Nanobody variants against the regulatory protein SoxS

The starting design is a nanobody that rests its CDR loops and part of its framework on a mostly helical surface of SoxS, a bacterial transcription regulator.

Starting nanobody: QLQLVESGGGLVQAGGSMRLSCAASRNFLIKYMGWHRQAPGKQRELVAKIILGRTDYADSVKGRFTISRDNTKNTVYLQMNSLKVEDTAVYYCAARFVGRPEIYWGQGTQVTVSS

SoxS target: MSHQDIIQTLIEWIDEHIDQPLNIDVVAKKSGYSKWYLQRMFRAVTHQTLGDYIRQRRLLLAAEALRTTQRPIFDIAMDLGYVSQQTFSRVFRREYDRTPSDYRHQISA

In silico complex, binder last:
């Protein structure tokens, strides 16, 4: 199995479990590699850290929810494991350059 | 309440096209949506799935079927082109929601391809 094949399989698993607690220890155990070797291999293949990948995929799910559902923003934040809507809004704005509320209304407008 | 509502389906001639749609409640976050099918006397099989923008297809439909989702609705579509008699089956929408371990199934819609 090539490093590319190994990382592609891992990415698929991460996406399927994106709504669960995922940290480097959990992902390393799933992969069967040490944390250090996994991070090196993941960065070489994807050009980003494992943590950045997980954060970006969770924010992608959040953006999709904002566009496609009427679920309250508070509930979206809790679904994705944020400790508060304030924390979620800050992280989302850093990635998408607008608050979750602004993002939702600009698409609906 | 978690519900999946399929629409589309029906009778079509071989070589034709058909579009199925599946709508989910707008109150829940979906991490996975897909289409499965079951032909008479056969087991249910995956046709197409979409997870966070990534799509996958069964080899038997690759290049002919396209899964997509509406950017503003909890709705996914299956565009079926170049239909063959062997595509005849009941097509089921499937979804997994954030925070729920089980797969939710639609009631199914019949697609019949005649020669």
């Amino acid at each position: 199995m090539s490093h590319q094949d190994i990382i592609q399989t891992l990415i698929e698993w991460i996406d399927e479990h994106i709504d669960q607690p995922l940290n480097i220890d959990v992902v390393a155990k799933k992969s069967g590699y040490s944390k250090w070797y996994l991070q090196r291999m993941f960065r070489a293949v994807t050009h980003q850290t494992l943590g950045d990948y997980i954060r970006q995929r969770r924010l992608l799910l959040a953006a999709e929810a904002l566009r496609t559902t009427q679920r309250p923003i508070f509930d979206i934040a809790m679904d994705l494991g944020y400790v508060s809507q304030q924390t979620f809004s800050r992280v989302f704005r850093r990635e998408y350059d607008r608050t979750p509320s602004d993002y939702r209304h600009q698409i609906s407008a | 309440q978690l519900q999946l509502v399929e629409s589309g389906g029906g009778l079509v001639q071989a070589g034709g096209s058909m579009r199925l749609s599946c709508a989910a409640s707008r109150n829940f976050l979906i991490k996975y949506m897909g289409w499965h099918r079951q032909a008479p006397g056969k087991q249910r099989e995956l046709v197409a799935k979409i997870i966070l923008g990534r799509t996958d297809y069964a080899d038997s439909v690759k290049g002919r079927f396209t899964i997509s989702r509406d950017n503003t609705k909890n709705t996914v579509y299956l565009q079926m082109n170049s239909l063959k008699v062997e595509d005849t089956a009941v097509y089921y929408c499937a979804a997994r929601f954030v925070g729920r371990p089980e797969i939710y199934w639609g009631q199914g819609t019949q697609v019949t391809v005649s020669s």

Numbering runs sequentially along each chain, not by an antibody scheme. The nanobody's CDR1 reaches target E16, D19, A65 and the stretch from T68 to R71. CDR2 lies against target E12, D15, E16, I18, R57 and L61, CDR3 meets target D19 and D79, and the framework touches target E64, R67 and T68. All structures and effects on binding here come from computation, not measurement. Each mutant is made from and compared with the working design, initially the starting nanobody.

Q: What does L52V do in CDR2?

A: It scores far below the working design. Leucine packs against target D15, I18, R57 and L61, and its backbone hydrogen-bonds to R57. The mutant has no reliable pose, perhaps because valine is too short for this site.

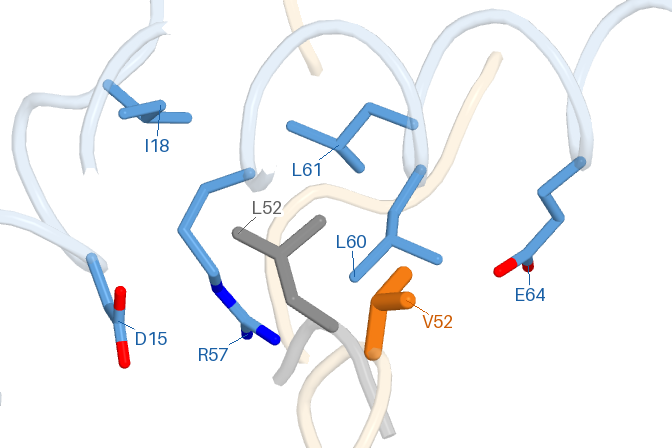
L52V, with the old side chain gray, the new one orange, and target residues including I18, R57 and L61 blue. In every panel, a dashed line is a polar contact in that particular model; the text follows the consensus of the predictions, so the two can differ.

Q: How does the neighboring change I51F fare?

A: It is predicted to diminish binding. Isoleucine lies against target D15 and E16. An aromatic ring may fit poorly there, though the mutant's placement is uncertain.

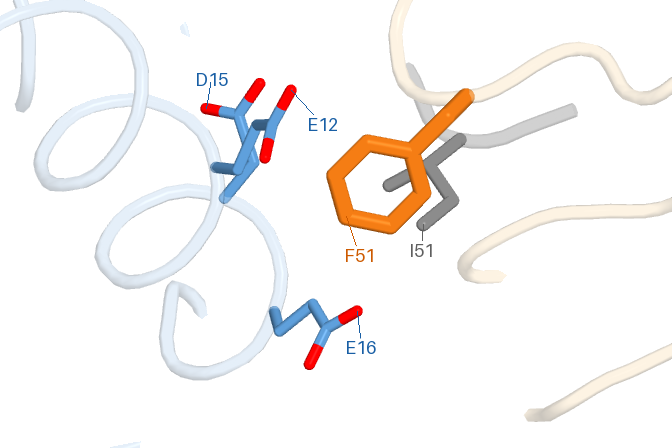
I51F beside target E12, D15 and E16.

Q: What about G53K+R54V, also in CDR2?

A: The calculation strongly disfavors it. Binder G53 only grazes target E64, while R54 packs against target E12 and forms a salt bridge with D15. No dependable pose emerges, and either added bulk at 53 or the missing arginine could be responsible.

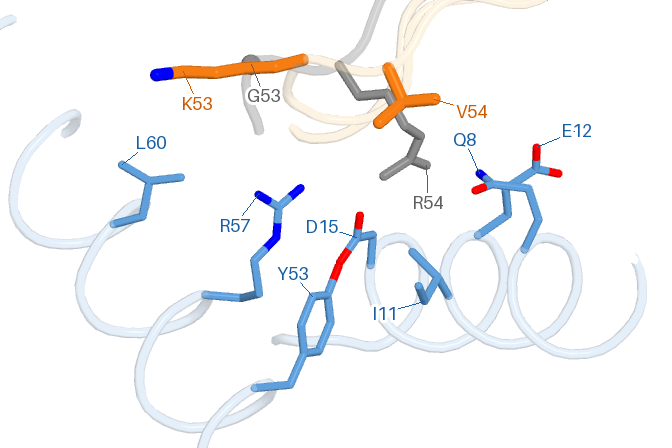
G53K+R54V near target E12, D15 and R57.

Q: What follows from V98P in CDR3?

A: The mutant is much less likely to bind, by the model. Valine rests against target D19 and D79. Proline restricts the backbone and may distort the loop, but there is no clear pose to confirm this.

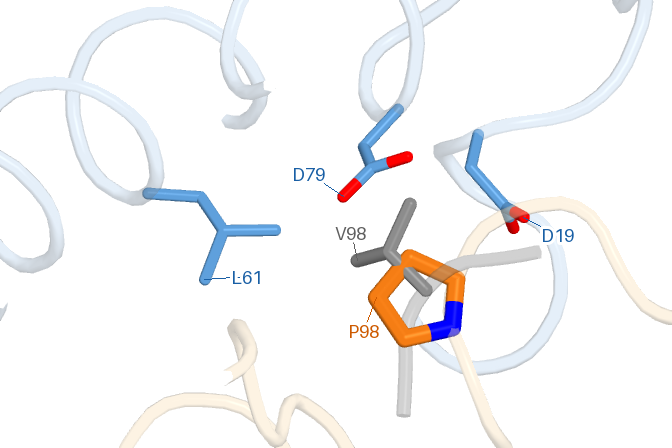
V98P with target D19, L61 and D79.

Q: How does I30F+V98Y compare?

A: It scores far lower. I30 in CDR1 just brushes target L61, and binder V98 sits against target D19 and D79. The rings may crowd this area, but the pose is unresolved and neither change is tested alone.

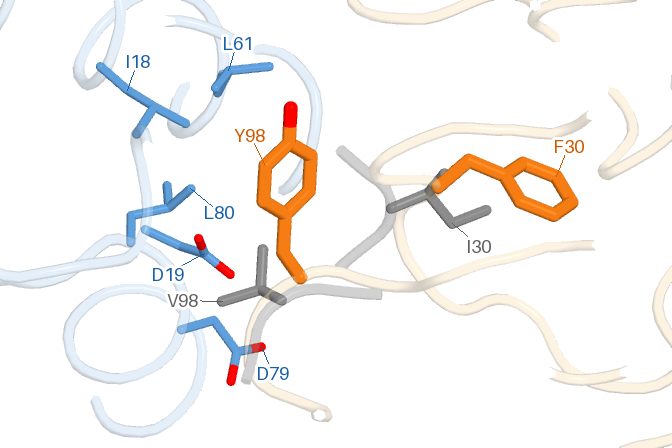
I30F+V98Y near target D19, L61 and D79.

Q: What is the effect of F28M+L52H?

A: It is predicted to be strongly deleterious. F28 in CDR1 hardly meets target T69, whereas binder L52 nestles against target I18 and L61. With no trustworthy pose, the loss of leucine is only a suspect, though one consistent with L52V.

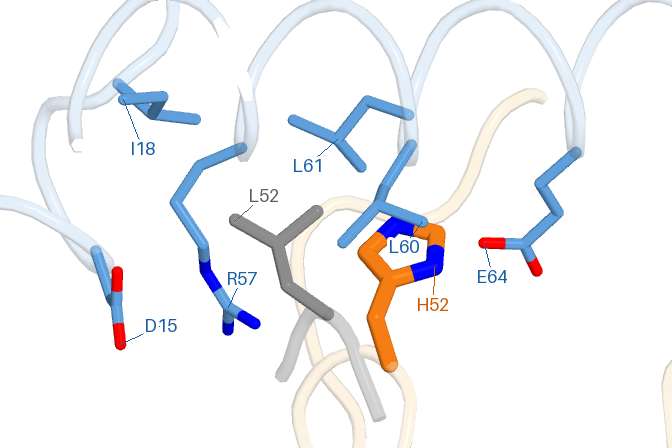
L52H among target I18, R57 and L61.

Q: What does R100L+I103E do in CDR3?

A: It scores above the working design and replaces it. Neither position holds a steady contact with SoxS before or after, so contacts do not explain the gain, and neither change can take sole credit.

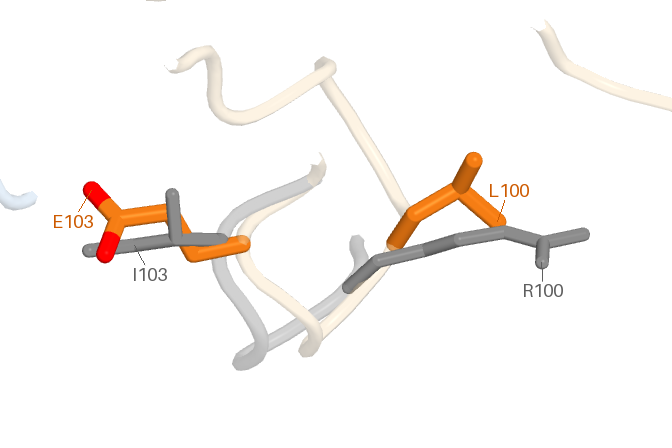
R100L+I103E, with no target residue close enough to draw.

Q: How does Y32S in CDR1 fare?

A: It is predicted to boost binding and is carried forward. Neither tyrosine nor serine engages the target consistently. An indirect effect on loop shape is possible, but the contacts offer no explanation.

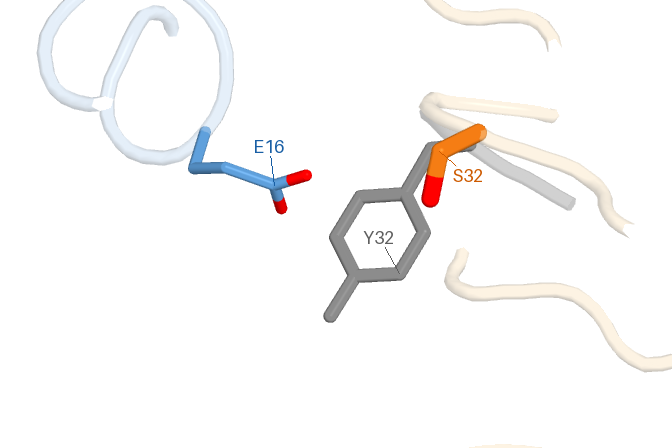
Y32S with target E16.

Q: What happens with V98E?

A: The model strongly disfavors it. In the working design, valine packs against target D19, L61 and D79. Glutamate would bring negative charge close to those aspartates, so repulsion plausibly explains why the mutant finds no convincing pose.

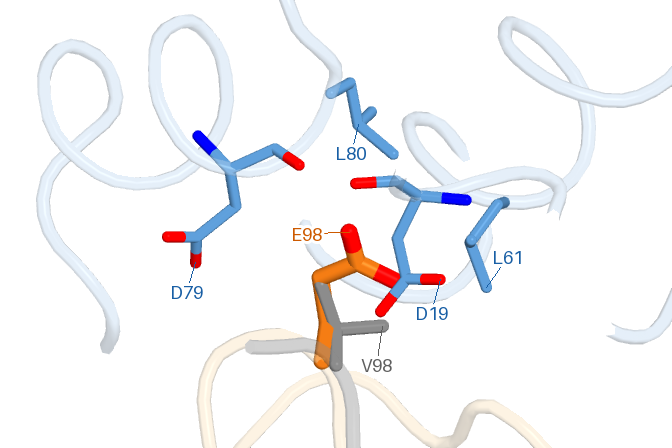
V98E laid onto the earlier design's pose, near target D19, L61 and D79.

Q: What does I51K do?

A: It is predicted to diminish binding sharply. Lysine might seem suited to target D15 and E16, yet the complex cannot be placed reliably. Together with I51F, this suggests that isoleucine's shape matters more here than opposite charge.

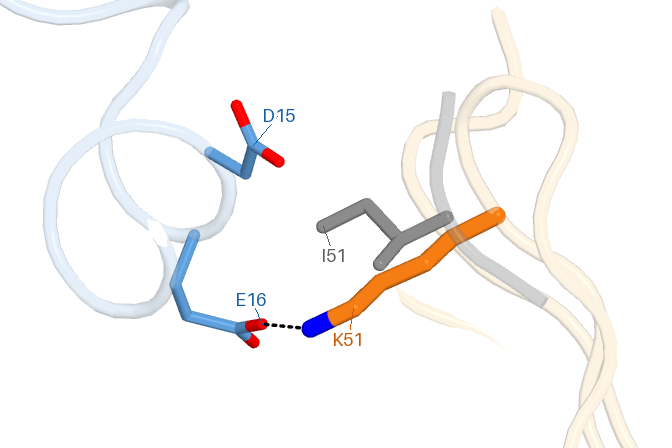
I51K beside target D15 and E16.

Q: How does R26S+R54T compare?

A: It scores below the working design. In CDR1, serine gives up R26's contacts with target T68, T69 and Q70. Threonine loses the salt bridge to target D15 and only skims the surface. Binder N27 shifts from target R71 to Q70, and binder L52 loses its hydrogen bond to target R57. Either change could account for the decline.

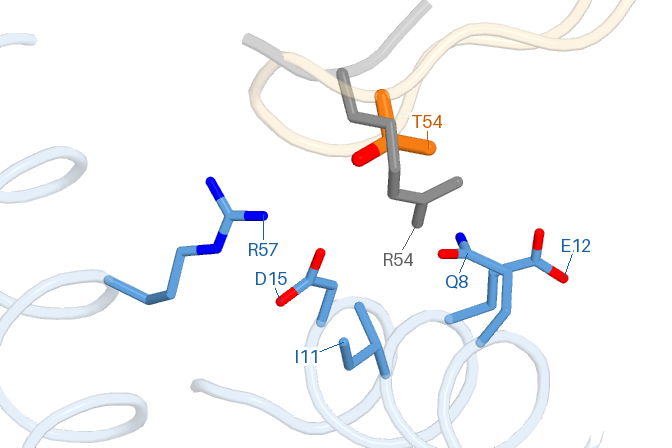
R54T near target Q8, E12, D15 and R57.

Q: What about K31N in CDR1?

A: By the model, it is far less likely to bind. Lysine forms a salt bridge with target D19 and a hydrogen bond to the backbone of target E16. Shorter, uncharged asparagine probably cannot stand in for it, and no firm pose results.

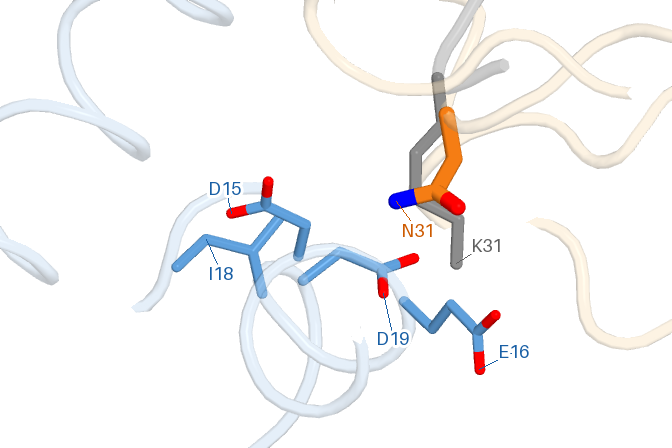
K31N with target D15, E16, I18 and D19.

Q: What follows from R54H?

A: It scores far lower. Histidine, mostly neutral, is unlikely to reproduce arginine's salt bridge with target D15, and the pose becomes uncertain. The mutant carrying R54T keeps a pose without that bridge, so the ring itself may also fit badly.

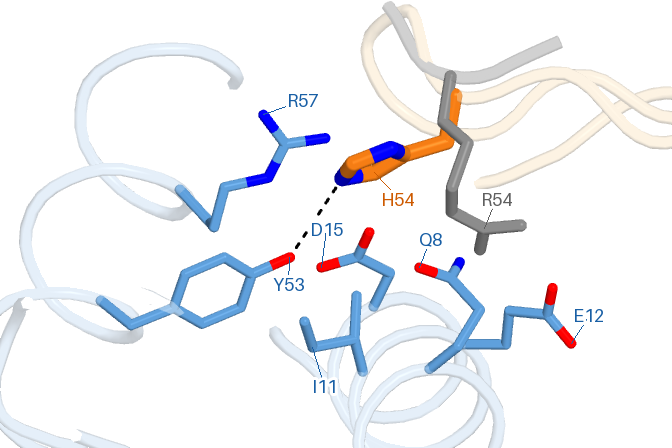
R54H near target E12, D15 and R57.

Q: How does L29D+L52I fare?

A: It is predicted to be highly deleterious. L29 in CDR1 lies against target L61, A65 and T69, a largely nonpolar patch where charge is probably costly. Isoleucine at 52 branches closer to the backbone than leucine and may pack differently. The pose is unclear, and the effects cannot be separated.

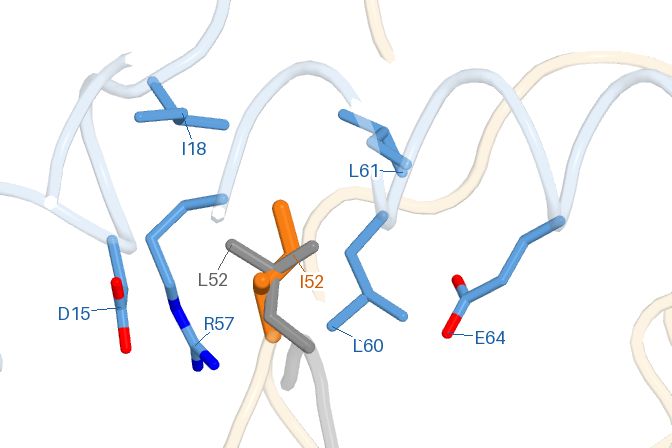
L52I laid onto the earlier design's pose, among target I18, R57 and L61.

Q: What does L29V do?

A: The calculation favors it, and it joins the working design. Valine keeps the packing against target L61 and A65 and exchanges target T69 for R71. The smaller nonpolar side chain may sit more comfortably, even though binder R26 loses its hydrogen bond to the backbone of target T68.

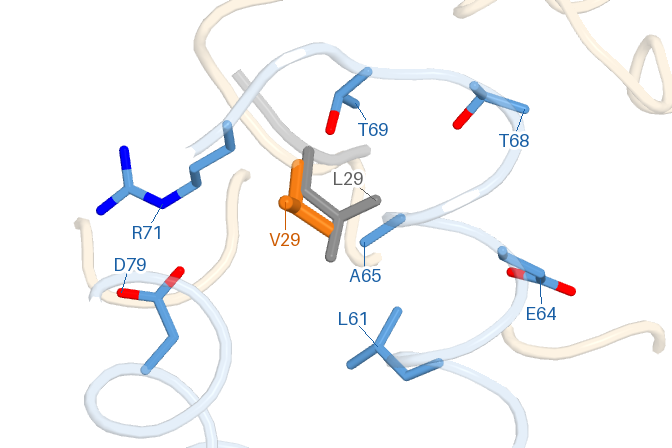
L29V among target L61, A65, T69 and R71.

Q: What is the effect of N27Y+V98H?

A: It scores far below the working design. In CDR1, N27's backbone hydrogen bond to target R71 gives way to a glancing contact with target T69. Histidine hydrogen-bonds to target D19 and still packs against D19 and L61, but leaves D79. Binder R26 and N71 also lose hydrogen bonds to target Q70 and R67, respectively. These losses appear to outweigh the new contacts.

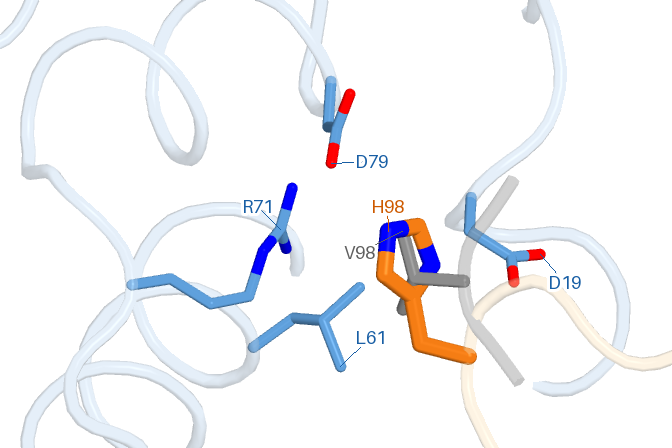
V98H with target D19, L61, R71 and D79.

Q: What about I51N+V98H?

A: It is predicted to diminish binding greatly. Asparagine trades packing against target D15 and E16 for a backbone hydrogen bond to target R57. Histidine again bonds to target D19, while binder R26 and N27 lose their backbone hydrogen bonds to target Q70 and R71. V98H may displace CDR1 in both mutants, but it is never tested alone.

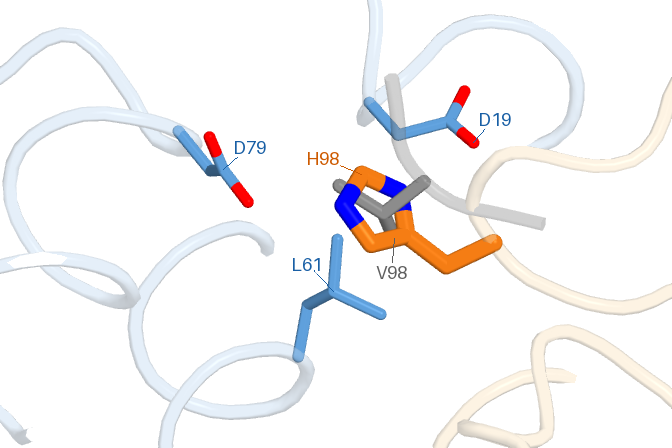
V98H with target D19, L61 and D79.

The best design overall carries L29V+Y32S+R100L+I103E. It scores far above the start, and its interface is predicted with confidence.

Final nanobody: QLQLVESGGGLVQAGGSMRLSCAASRNFVIKSMGWHRQAPGKQRELVAKIILGRTDYADSVKGRFTISRDNTKNTVYLQMNSLKVEDTAVYYCAARFVGLPEEYWGQGTQVTVSS

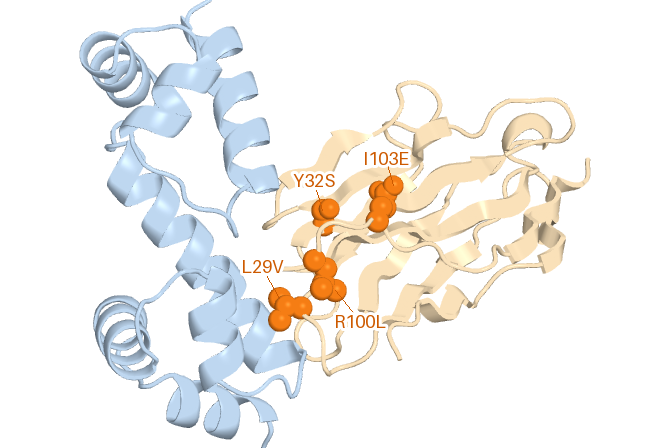
The final complex, with SoxS pale blue, the nanobody pale orange, and side chains that differ from the start as orange spheres.

The predictions favor a binder that meets the acidic side of SoxS with long, positive side chains at particular places: K31 for target D19 and R54 for target D15. Around these they favor closely fitting aliphatic residues: leucine at 52 against target I18, L60 and L61, isoleucine at 51 against target D15 and E16, valine at 29 against target L61 and A65, and valine at 98 against target D19, L61 and D79. The preferred pose also keeps backbone hydrogen bonds from binder R26 and N27 to the target's Q70 and R71 loop. Away from direct contact, the model favors binder S32 and the pair L100 and E103.

The calculations argue against shortening binder L52, replacing K31 with asparagine or R54 with histidine, placing phenylalanine or lysine at 51, and placing proline or glutamate at 98. Rings at 98 and aspartate at 29 also look unfavorable, though they appear only alongside other changes.